Minibinder variants against Competence protein A

The target is Competence protein A from Pasteurellaceae: MGKFFQFRTTPQLKPIQVGFFWQENTACIVYFEQEQPHTFYFSSKVEADSFLQQFPFNYQLIQGISHQHIWRKTLILPELHSHLKQAEQIIRVLKQSLPLALSEVNIDYHITPLAESHLCQLNLYALRKSNSFDPTAILDCELYCLLRAVGFLTKITETQILEHSFHIQDKFIHFQNQRIIVEKQNNSTKPIIEVDGLPQAQHFPHFYPYLIALGASLWNGKVSI

The starting design is a 63-residue minibinder: MLRLHRFRFRFSEDEARELVRFFLREFAEESPEERFQFFASFVRGRVSERLFRFFIDLWDEER

This is the structural model for those sequences.
């Protein structure tokens, strides 16, 4: 690869993004092919795995993960010119903060420069390893999958998502200070979208798994918070 | 993980060697397999594929 992209003599095919979510006894797979959505339900993981083993296209699996299982930490650091020092700092913070050996967790991190301040924001994420996760999958937060799916179905922008509260399964979900807040009571003054009341809900036997799988299939390459 | 649009570390060859030595020291009490797996997961998708292969070679040299 060297230091820049090589030109290709043929069109590059992007892998189809296959969204997956398993909840209780229902797995849902969603993907888009030629801009057409395809949705499949399975009652066992073995059946879902068989479907994926026979998948006829090059694909990338994105698996929705319960937000309660994701450990998060945010730090403000000097915007260091040395990526080596940044990498070392990430490792030191992870070792100091996590109660598990780092070999037992999946980790991710996101560094955002803070304009005109010579600072950056470091967001750290950790999720305990599990045999239930496909080792080739991108692991995405359930709540970001949900919000992305609702935004897609309601045709609202990411900015507009930030201005709403979402009521689903007896929970209220809203975004505040770059974090998703989940509450059992409506403590926000934001206007409410009744997710279970969306017209699309009537077309799916299990709407919630569909939403998470749909949102996963729409993963946009950003690290989920 | 998608690698095309993620934040990427840029290391010189000397910096890459220093990072490998840092990992080997910081995880000296872990099993060799656990150290390698964590190191590989930490850099994969965060560096170019050329640099990733260079890291794997350095790991074999330094361990």
């Amino acid at each position: 690869m060297g230091k820049f992209f090589q030109f290709r003599t043929t069109p590059q095919l992007k892998p189809i993004q296959v969204g997956f979510f398993w909840q209780e006894n229902t797995a849902c797979i969603v993907y888009f092919e030629q801009e057409q959505p395809h949705t499949f339900y399975f009652s066992s993981k073995v059946e879902a795995d068989s479907f994926l083993q026979q998948f006829p296209f090059n694909y990338q699996l994105i698996q929705g993960i319960s937000h309660q299982h994701i450990w998060r930490k945010t730090l403000i650091l000097p915007e260091l010119h040395s990526h080596l020092k940044q990498a070392e700092q990430i490792i030191r913070v992870l070792k100091q903060s996590l109660p598990l050996a780092l070999s037992e967790v999946n980790i991710d991190y996101h560094i955002t420069p803070l304009a005109e301040s010579h600072l950056c924001q470091l967001n750290l994420y950790a999720l305990r390893k599990s045999n239930s996760f496909d080792p080739t999958a991108i692991l995405d937060c359930e709540l970001y999958c949900l919000l992305r799916a609702v935004g897609f179905l309601t045709k609202i922008t990411e900015t507009q998502i930030l201005e709403h509260s979402f009521h689903i399964q007896d929970k209220f979900i809203h975004f505040q200070n770059q974090r998703i807040i989940v509450e059992k009571q409506n403590n926000s003054t934001k206007p409410i979208i009744e997710v279970d009341g969306l017209p699309q809900a009537q077309h799916f036997p299990h709407f919630y798994p569909y939403l998470i799988a749909l949102g996963a299939s729409l993963w946009n390459g950003k690290v989920s918070i | 993980m998608l690698r095309l649009h993620r934040f990427r570390f840029r290391f010189s060859e000397d910096e890459a060697r220093e990072l490998v030595r840092f990992f080997l020291r910081e995880f000296a009490e872990e099993s060799p397999e656990e150290r390698f797996q964590f190191f590989a997961s930490f850099v994969r998708g965060r560096v170019s594929e050329r640099l990733f292969r260079f890291f794997i070679d350095l790991w074999d040299e330094e361990r």

Nothing here has been measured, and all structures and effects on binding are a model's predictions.

We begin with F42W, which is predicted to bind worse than the starting design. Phe42, on the binder's second helix, rests against the target's Ala87, Ile90, Ile91, Ile107 and Tyr109, with a backbone hydrogen bond to Tyr109. Tryptophan keeps only Ala87 and Ile91. The binder shifts, and its Arg46 loses a salt bridge to the target's Asp108. The larger ring probably fits this hydrophobic patch poorly, and the start remains our working design.

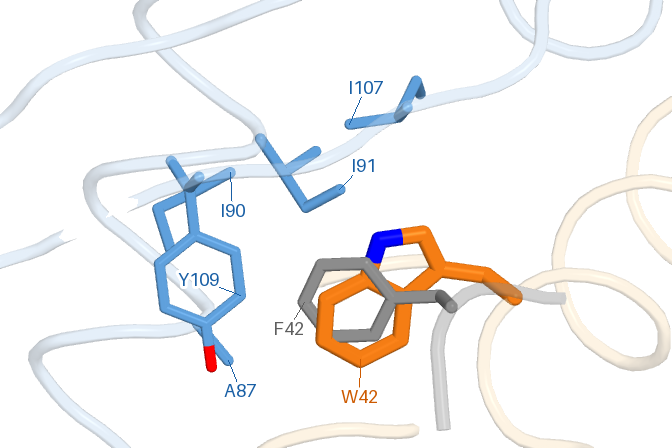
F42W with the target's Ala87, Ile90, Ile91, Ile107 and Tyr109, showing the old side chain in gray, the new one in orange and target residues in blue. The close-ups each come from a single predicted structure, whose polar contacts are dashed; some don't hold up in repeat predictions, and the text doesn't count them.

At the same position, F42R is predicted to bind far worse. The model cannot place this variant reliably, so we have no new contacts to interpret. A likely reason is the cost of putting a charge against the nonpolar side chains that phenylalanine covers.

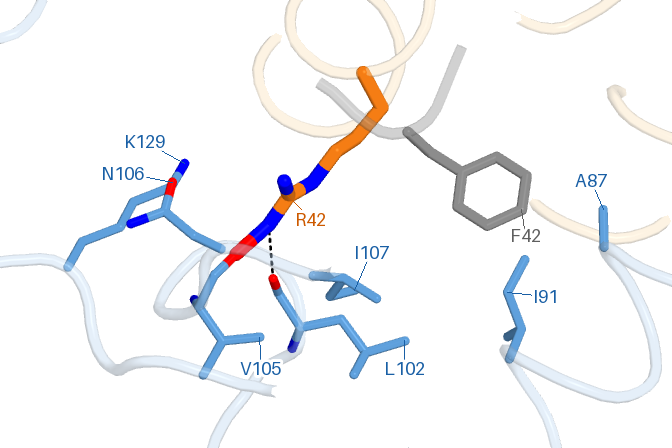
F42R with target residues including Ala87, Ile91, Leu102 and Ile107.

For E26D/R46F, the prediction is again far worse binding. Glu26, on the binder's first helix, holds the target's Lys95 through a salt bridge and a backbone hydrogen bond, whereas the shorter aspartate pairs with the target's Arg92. In the loop after the second helix, Phe46 lies against the target's Ile107, Asp108 and Tyr109 but cannot replace arginine's salt bridge. The binder also moves, and we cannot divide the blame between the substitutions.

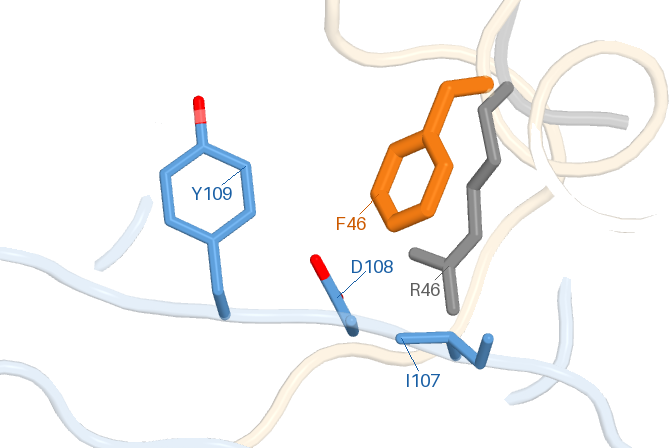
R46F with the target's Ile107, Asp108 and Tyr109, the old binder overlaid on the new pose.

R46V on its own leaves predicted binding about the same. Valine still touches the target's Tyr109 and gives up the salt bridge to Asp108. The binder settles differently, with its Phe9 reaching the target's Gln86 and its Phe38 trading Ile91 for Ala101. The salt bridge may be dispensable, or the new contacts may compensate. We keep Arg46.

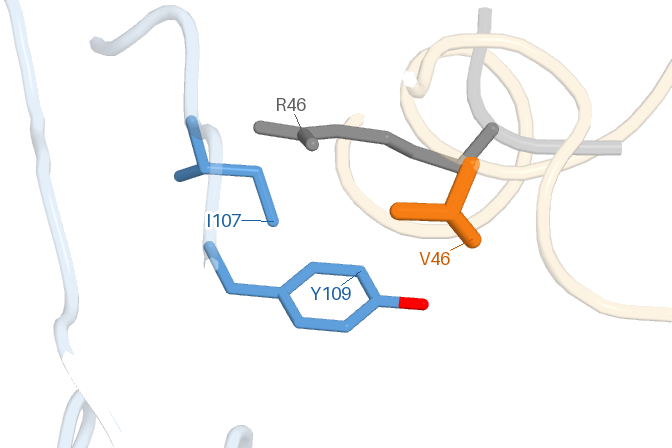
R46V with the target's Ile107 and Tyr109, the old binder overlaid on the new pose.

F7R/E49R is also predicted to bind about as well as the working design. Phe7, in the binder's N-terminal loop, only grazes the target's His83, Gln86 and Ile111, and arginine finds no lasting partner there. Position 49, on the third helix, has none with either side chain. Little changes at the interface, and neither substitution is kept.

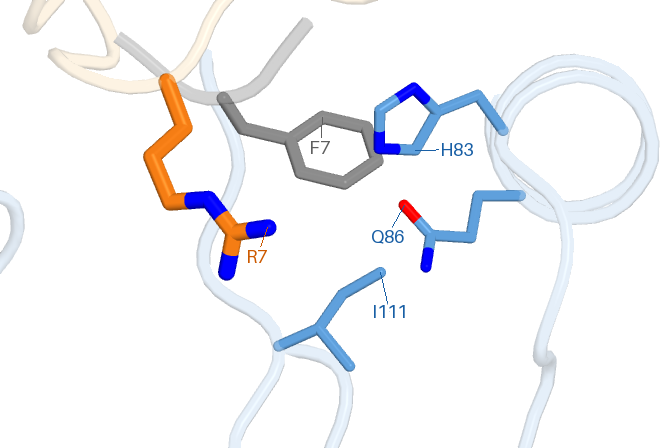
F7R with the target's His83, Gln86 and Ile111.

Next is F7N, which is predicted to bind better. Asparagine exchanges phenylalanine's faint contacts for a light touch on the target's Tyr109 and His110, while the binder's Leu4 gains contact with the target's Tyr144. A small, neutral, polar residue may help the N-terminal loop settle onto the target, though its own contacts explain little. This becomes the working design.

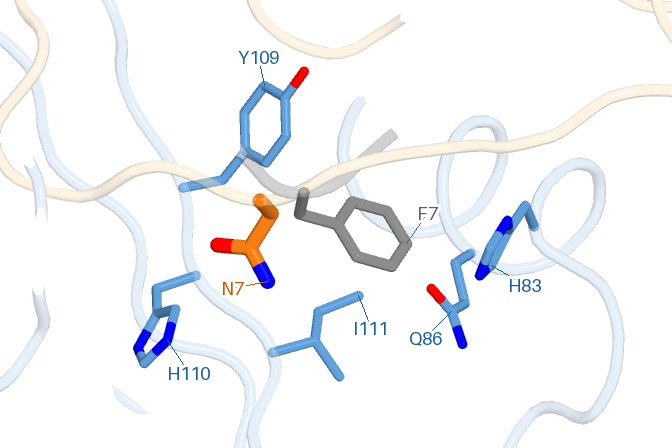
F7N with the target's His83, Gln86, Tyr109, His110 and Ile111.

On that background, F42L is predicted to bind far worse. Leucine keeps the target's Ile91 and Ile107 but loses Ala87. Farther away, the binder's Met1 and Arg3 lose backbone hydrogen bonds to the target's Ala137 and Leu139. With tryptophan, arginine and leucine all falling short, the site seems to need phenylalanine's shape as well as its hydrophobicity.

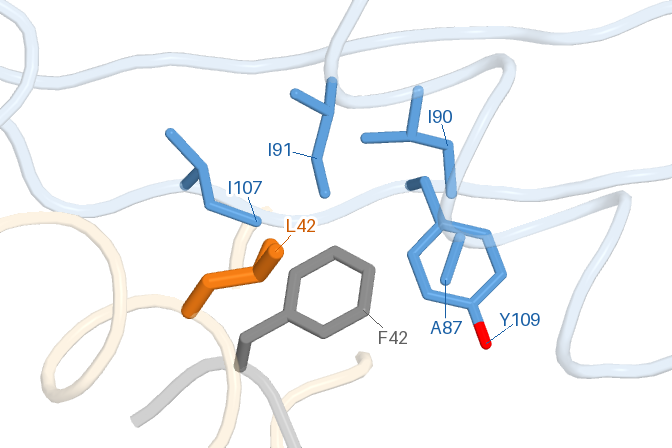
F42L with the target's Ala87, Ile90, Ile91, Ile107 and Tyr109.

With R6D, predicted binding is better. In the N-terminal loop, either side chain sits against the target's Trp219 and Gly221, and the backbone hydrogen bond to Gly221 persists. The binder's Arg3 even stops packing against Trp219, so the contacts do not explain the gain. Reversing a charge in this arginine-rich stretch may improve the electrostatics. We carry Asp6 forward.

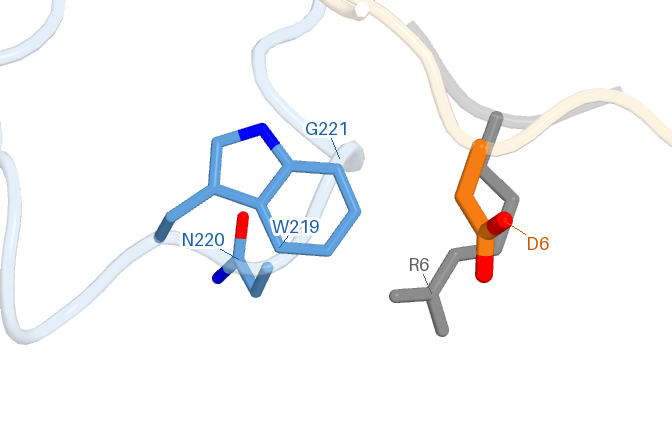
R6D with the target's Trp219, Asn220 and Gly221.

The pair R10V/F38V is predicted to bind better still. At loop position 10, valine preserves arginine's contact and backbone hydrogen bond with the target's His83. On the second helix, Phe38 touches the target's Ile91, Leu102 and Ile107, while the smaller valine touches Leu102 and Ser103. The binder's Arg3 also regains its packing against Trp219. Less bulk may let the binder seat more comfortably, but neither substitution can take the credit alone. Both join the working design.

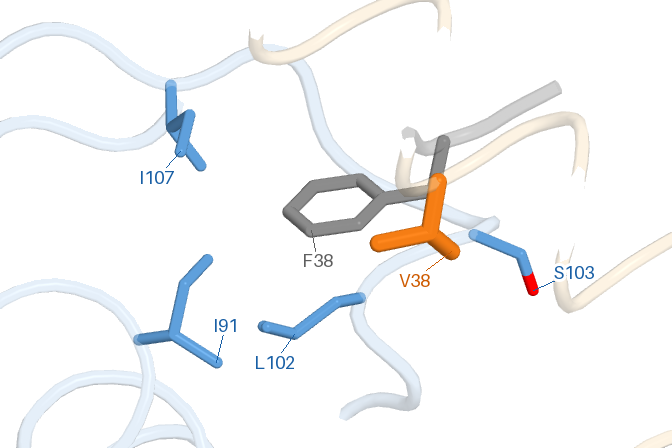
F38V with the target's Ile91, Leu102, Ser103 and Ile107.

L4F/F9I, both in the N-terminal loop, gives worse predicted binding. Phe4 retains leucine's contacts with the target's Tyr125, Asp140, Cys141 and Tyr144 and adds Ile70. Ile9, however, reaches only the target's His83, where Phe9 also spans Ala87 and Tyr109. Losing that ring is a plausible cost, although crowding at position 4 could contribute too.

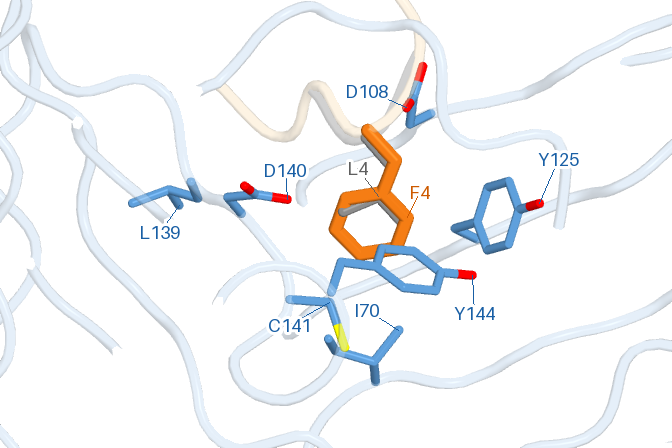
L4F with target residues including Ile70, Tyr125, Asp140, Cys141 and Tyr144.

On the first helix, F27W is predicted to bind worse. Both rings lie against the target's Ile91, Lys95 and Leu102, and the binder's Leu19 gains contact with the target's Ala87. The contacts offer no clear explanation, though the bulkier ring may be harder to accommodate.

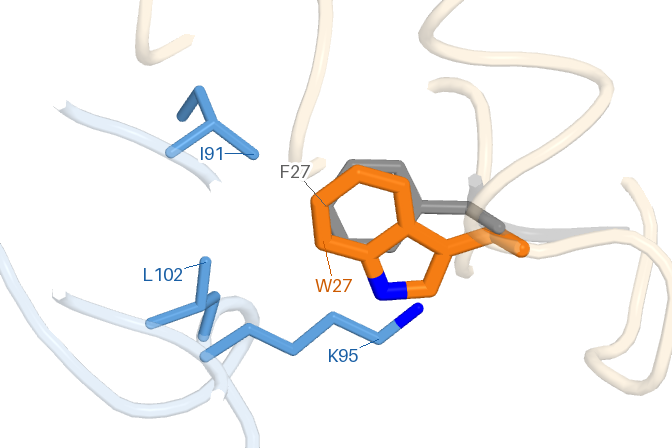
F27W with the target's Ile91, Lys95 and Leu102.

V43L makes essentially no difference to predicted binding. Although this second-helix position is next to Phe42, neither valine nor leucine steadily engages the target, which probably explains why the swap is tolerated. We stay with Val43.

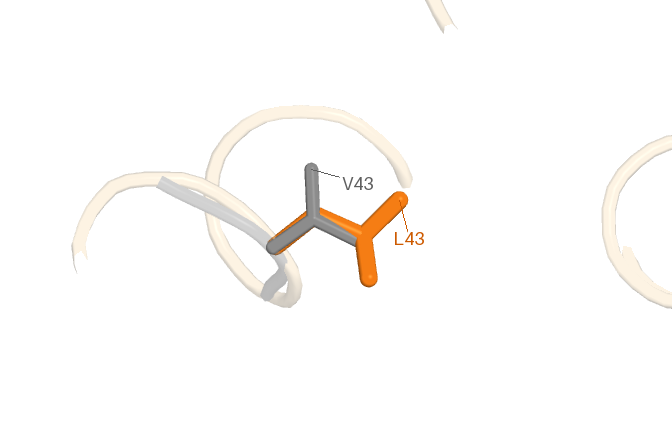
V43L, with no target residue near enough to draw.

With F22V/V38A, the binder is predicted to bind worse. Phe22, on the first helix, stretches across the target's Glu88, Ile91 and Arg92, and valine reaches only Glu88. Ala38 maintains valine's contacts with the target's Leu102 and Ser103. That points toward lost coverage of the target helix at position 22, although the pair does not isolate it.

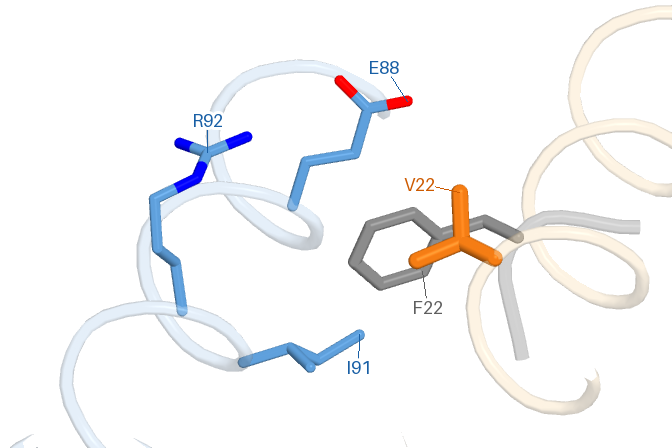
F22V with the target's Glu88, Ile91 and Arg92.

Back in the N-terminal loop, R3Y/H5K is predicted to bind worse. Arg3 makes backbone hydrogen bonds to the target's Leu139 and Trp219, whereas tyrosine merely brushes Asp108. His5 lies against the target's His110 and Tyr125 and hydrogen bonds with Asp108, Tyr125 and Val223, whereas lysine only skims His110. The binder's Met1 and Leu2 lose contacts too, suggesting that the substitutions together loosen this whole stretch.

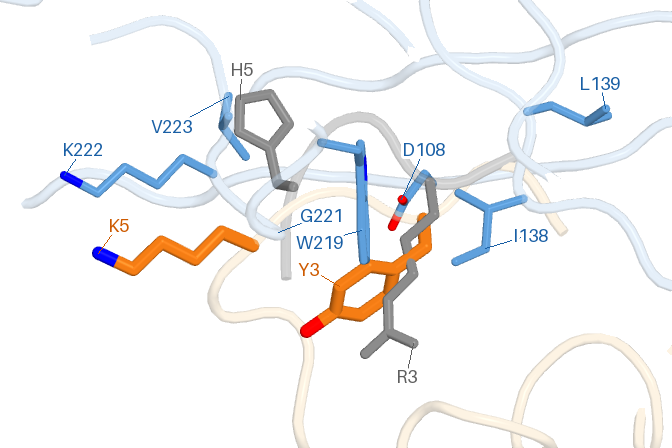
R3Y/H5K with target residues including Asp108, Leu139, Trp219 and Val223.

For E18D, predicted binding is about unchanged. Both acids touch the target's Leu84 from the first helix, so this contact apparently does not need glutamate's extra length. The working design keeps Glu18.

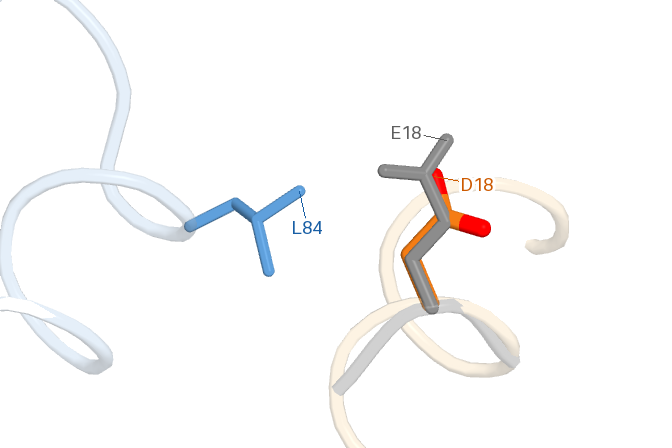
E18D with the target's Leu84.

M1W/N7E is predicted to bind far worse. Met1 pairs its backbone with those of the target's Ala137 and Leu139, while tryptophan lies against Tyr144 instead. Asn7, which in the working design now rests on the target's Tyr109 and hydrogen bonds to its backbone, gives way to a glutamate with no stable partner. The binder shifts, and its Leu2 leaves the target's Asn106, Ile107 and Tyr125. Either substitution, or both, could be dislodging the loop.

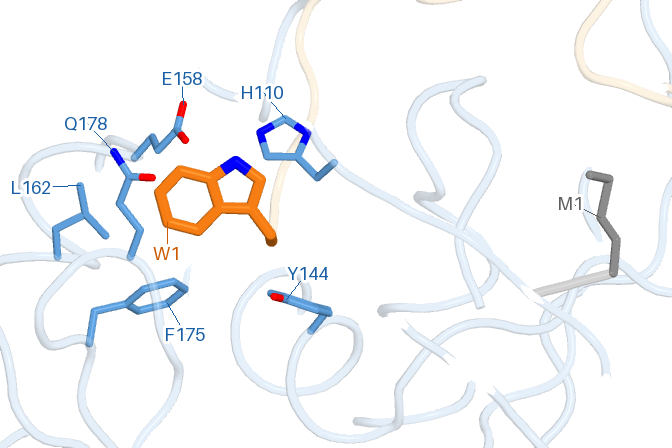
M1W with target residues including His110, Tyr144 and Phe175, the old binder overlaid on the new pose.

The single substitution H5L comes out worse in predicted binding. Leucine keeps the backbone hydrogen bond to the target's Asp108 and touches His110, Lys222 and Val223. It loses histidine's packing against Tyr125, along with the side-chain hydrogen bonds to Tyr125 and the Val223 backbone. Taken with the lysine variant, this suggests that the site prefers a compact ring able to form hydrogen bonds.

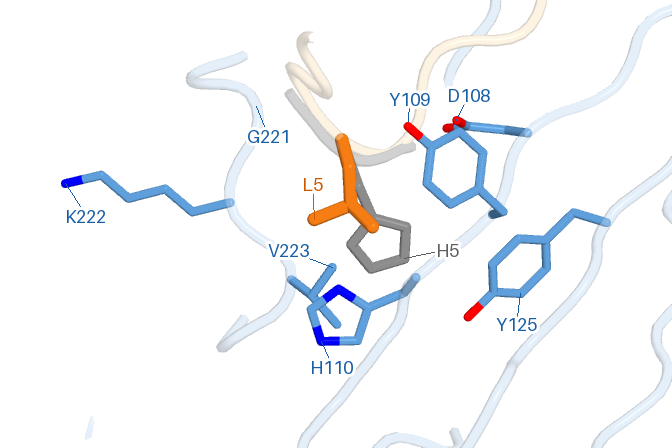
H5L with target residues including Asp108, His110, Tyr125, Lys222 and Val223.

The best design overall carries R6D/F7N/R10V/F38V. Its interface is modelled with confidence, and it is predicted to bind far better than the start.

Here is its sequence: MLRLHDNRFVFSEDEARELVRFFLREFAEESPEERFQVFASFVRGRVSERLFRFFIDLWDEER

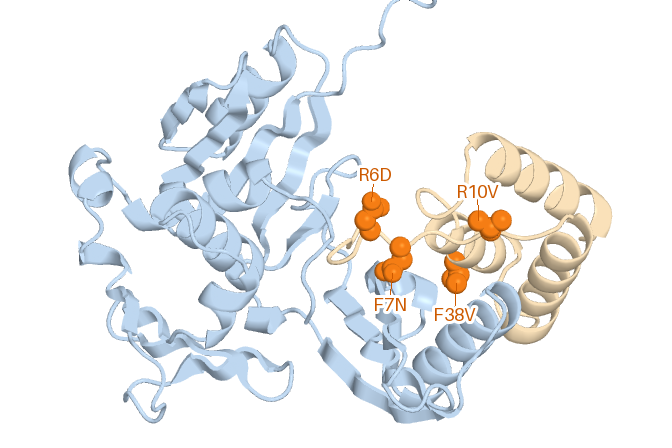
The whole final complex, with the target in pale blue, the binder in pale orange and side chains that differ from the start as orange spheres.

So what does this target want from a binder? The predictions favor phenylalanines over the surface around its Ala87 and Ile91. The case is clearest at binder position 42, where larger, smaller and charged replacements all do worse. Position 27 prefers phenylalanine to tryptophan, and paired substitutions suggest keeping the rings at 9 and 22, as well as Glu26 opposite the target's Lys95. Valines at 10 and 38 are favored as a pair, while positions 18, 43 and 49 appear tolerant and 46 accepts valine.

The predictions also favor an N-terminal loop held to the target by backbone hydrogen bonds, with leucines at 2 and 4 for packing, histidine at 5, aspartate at 6 and a small neutral asparagine at 7. They argue against losing the polar ring at 5 and, less directly, against bulky aromatics at 1, 3 and 4, each of which appears only in a pair predicted to bind worse.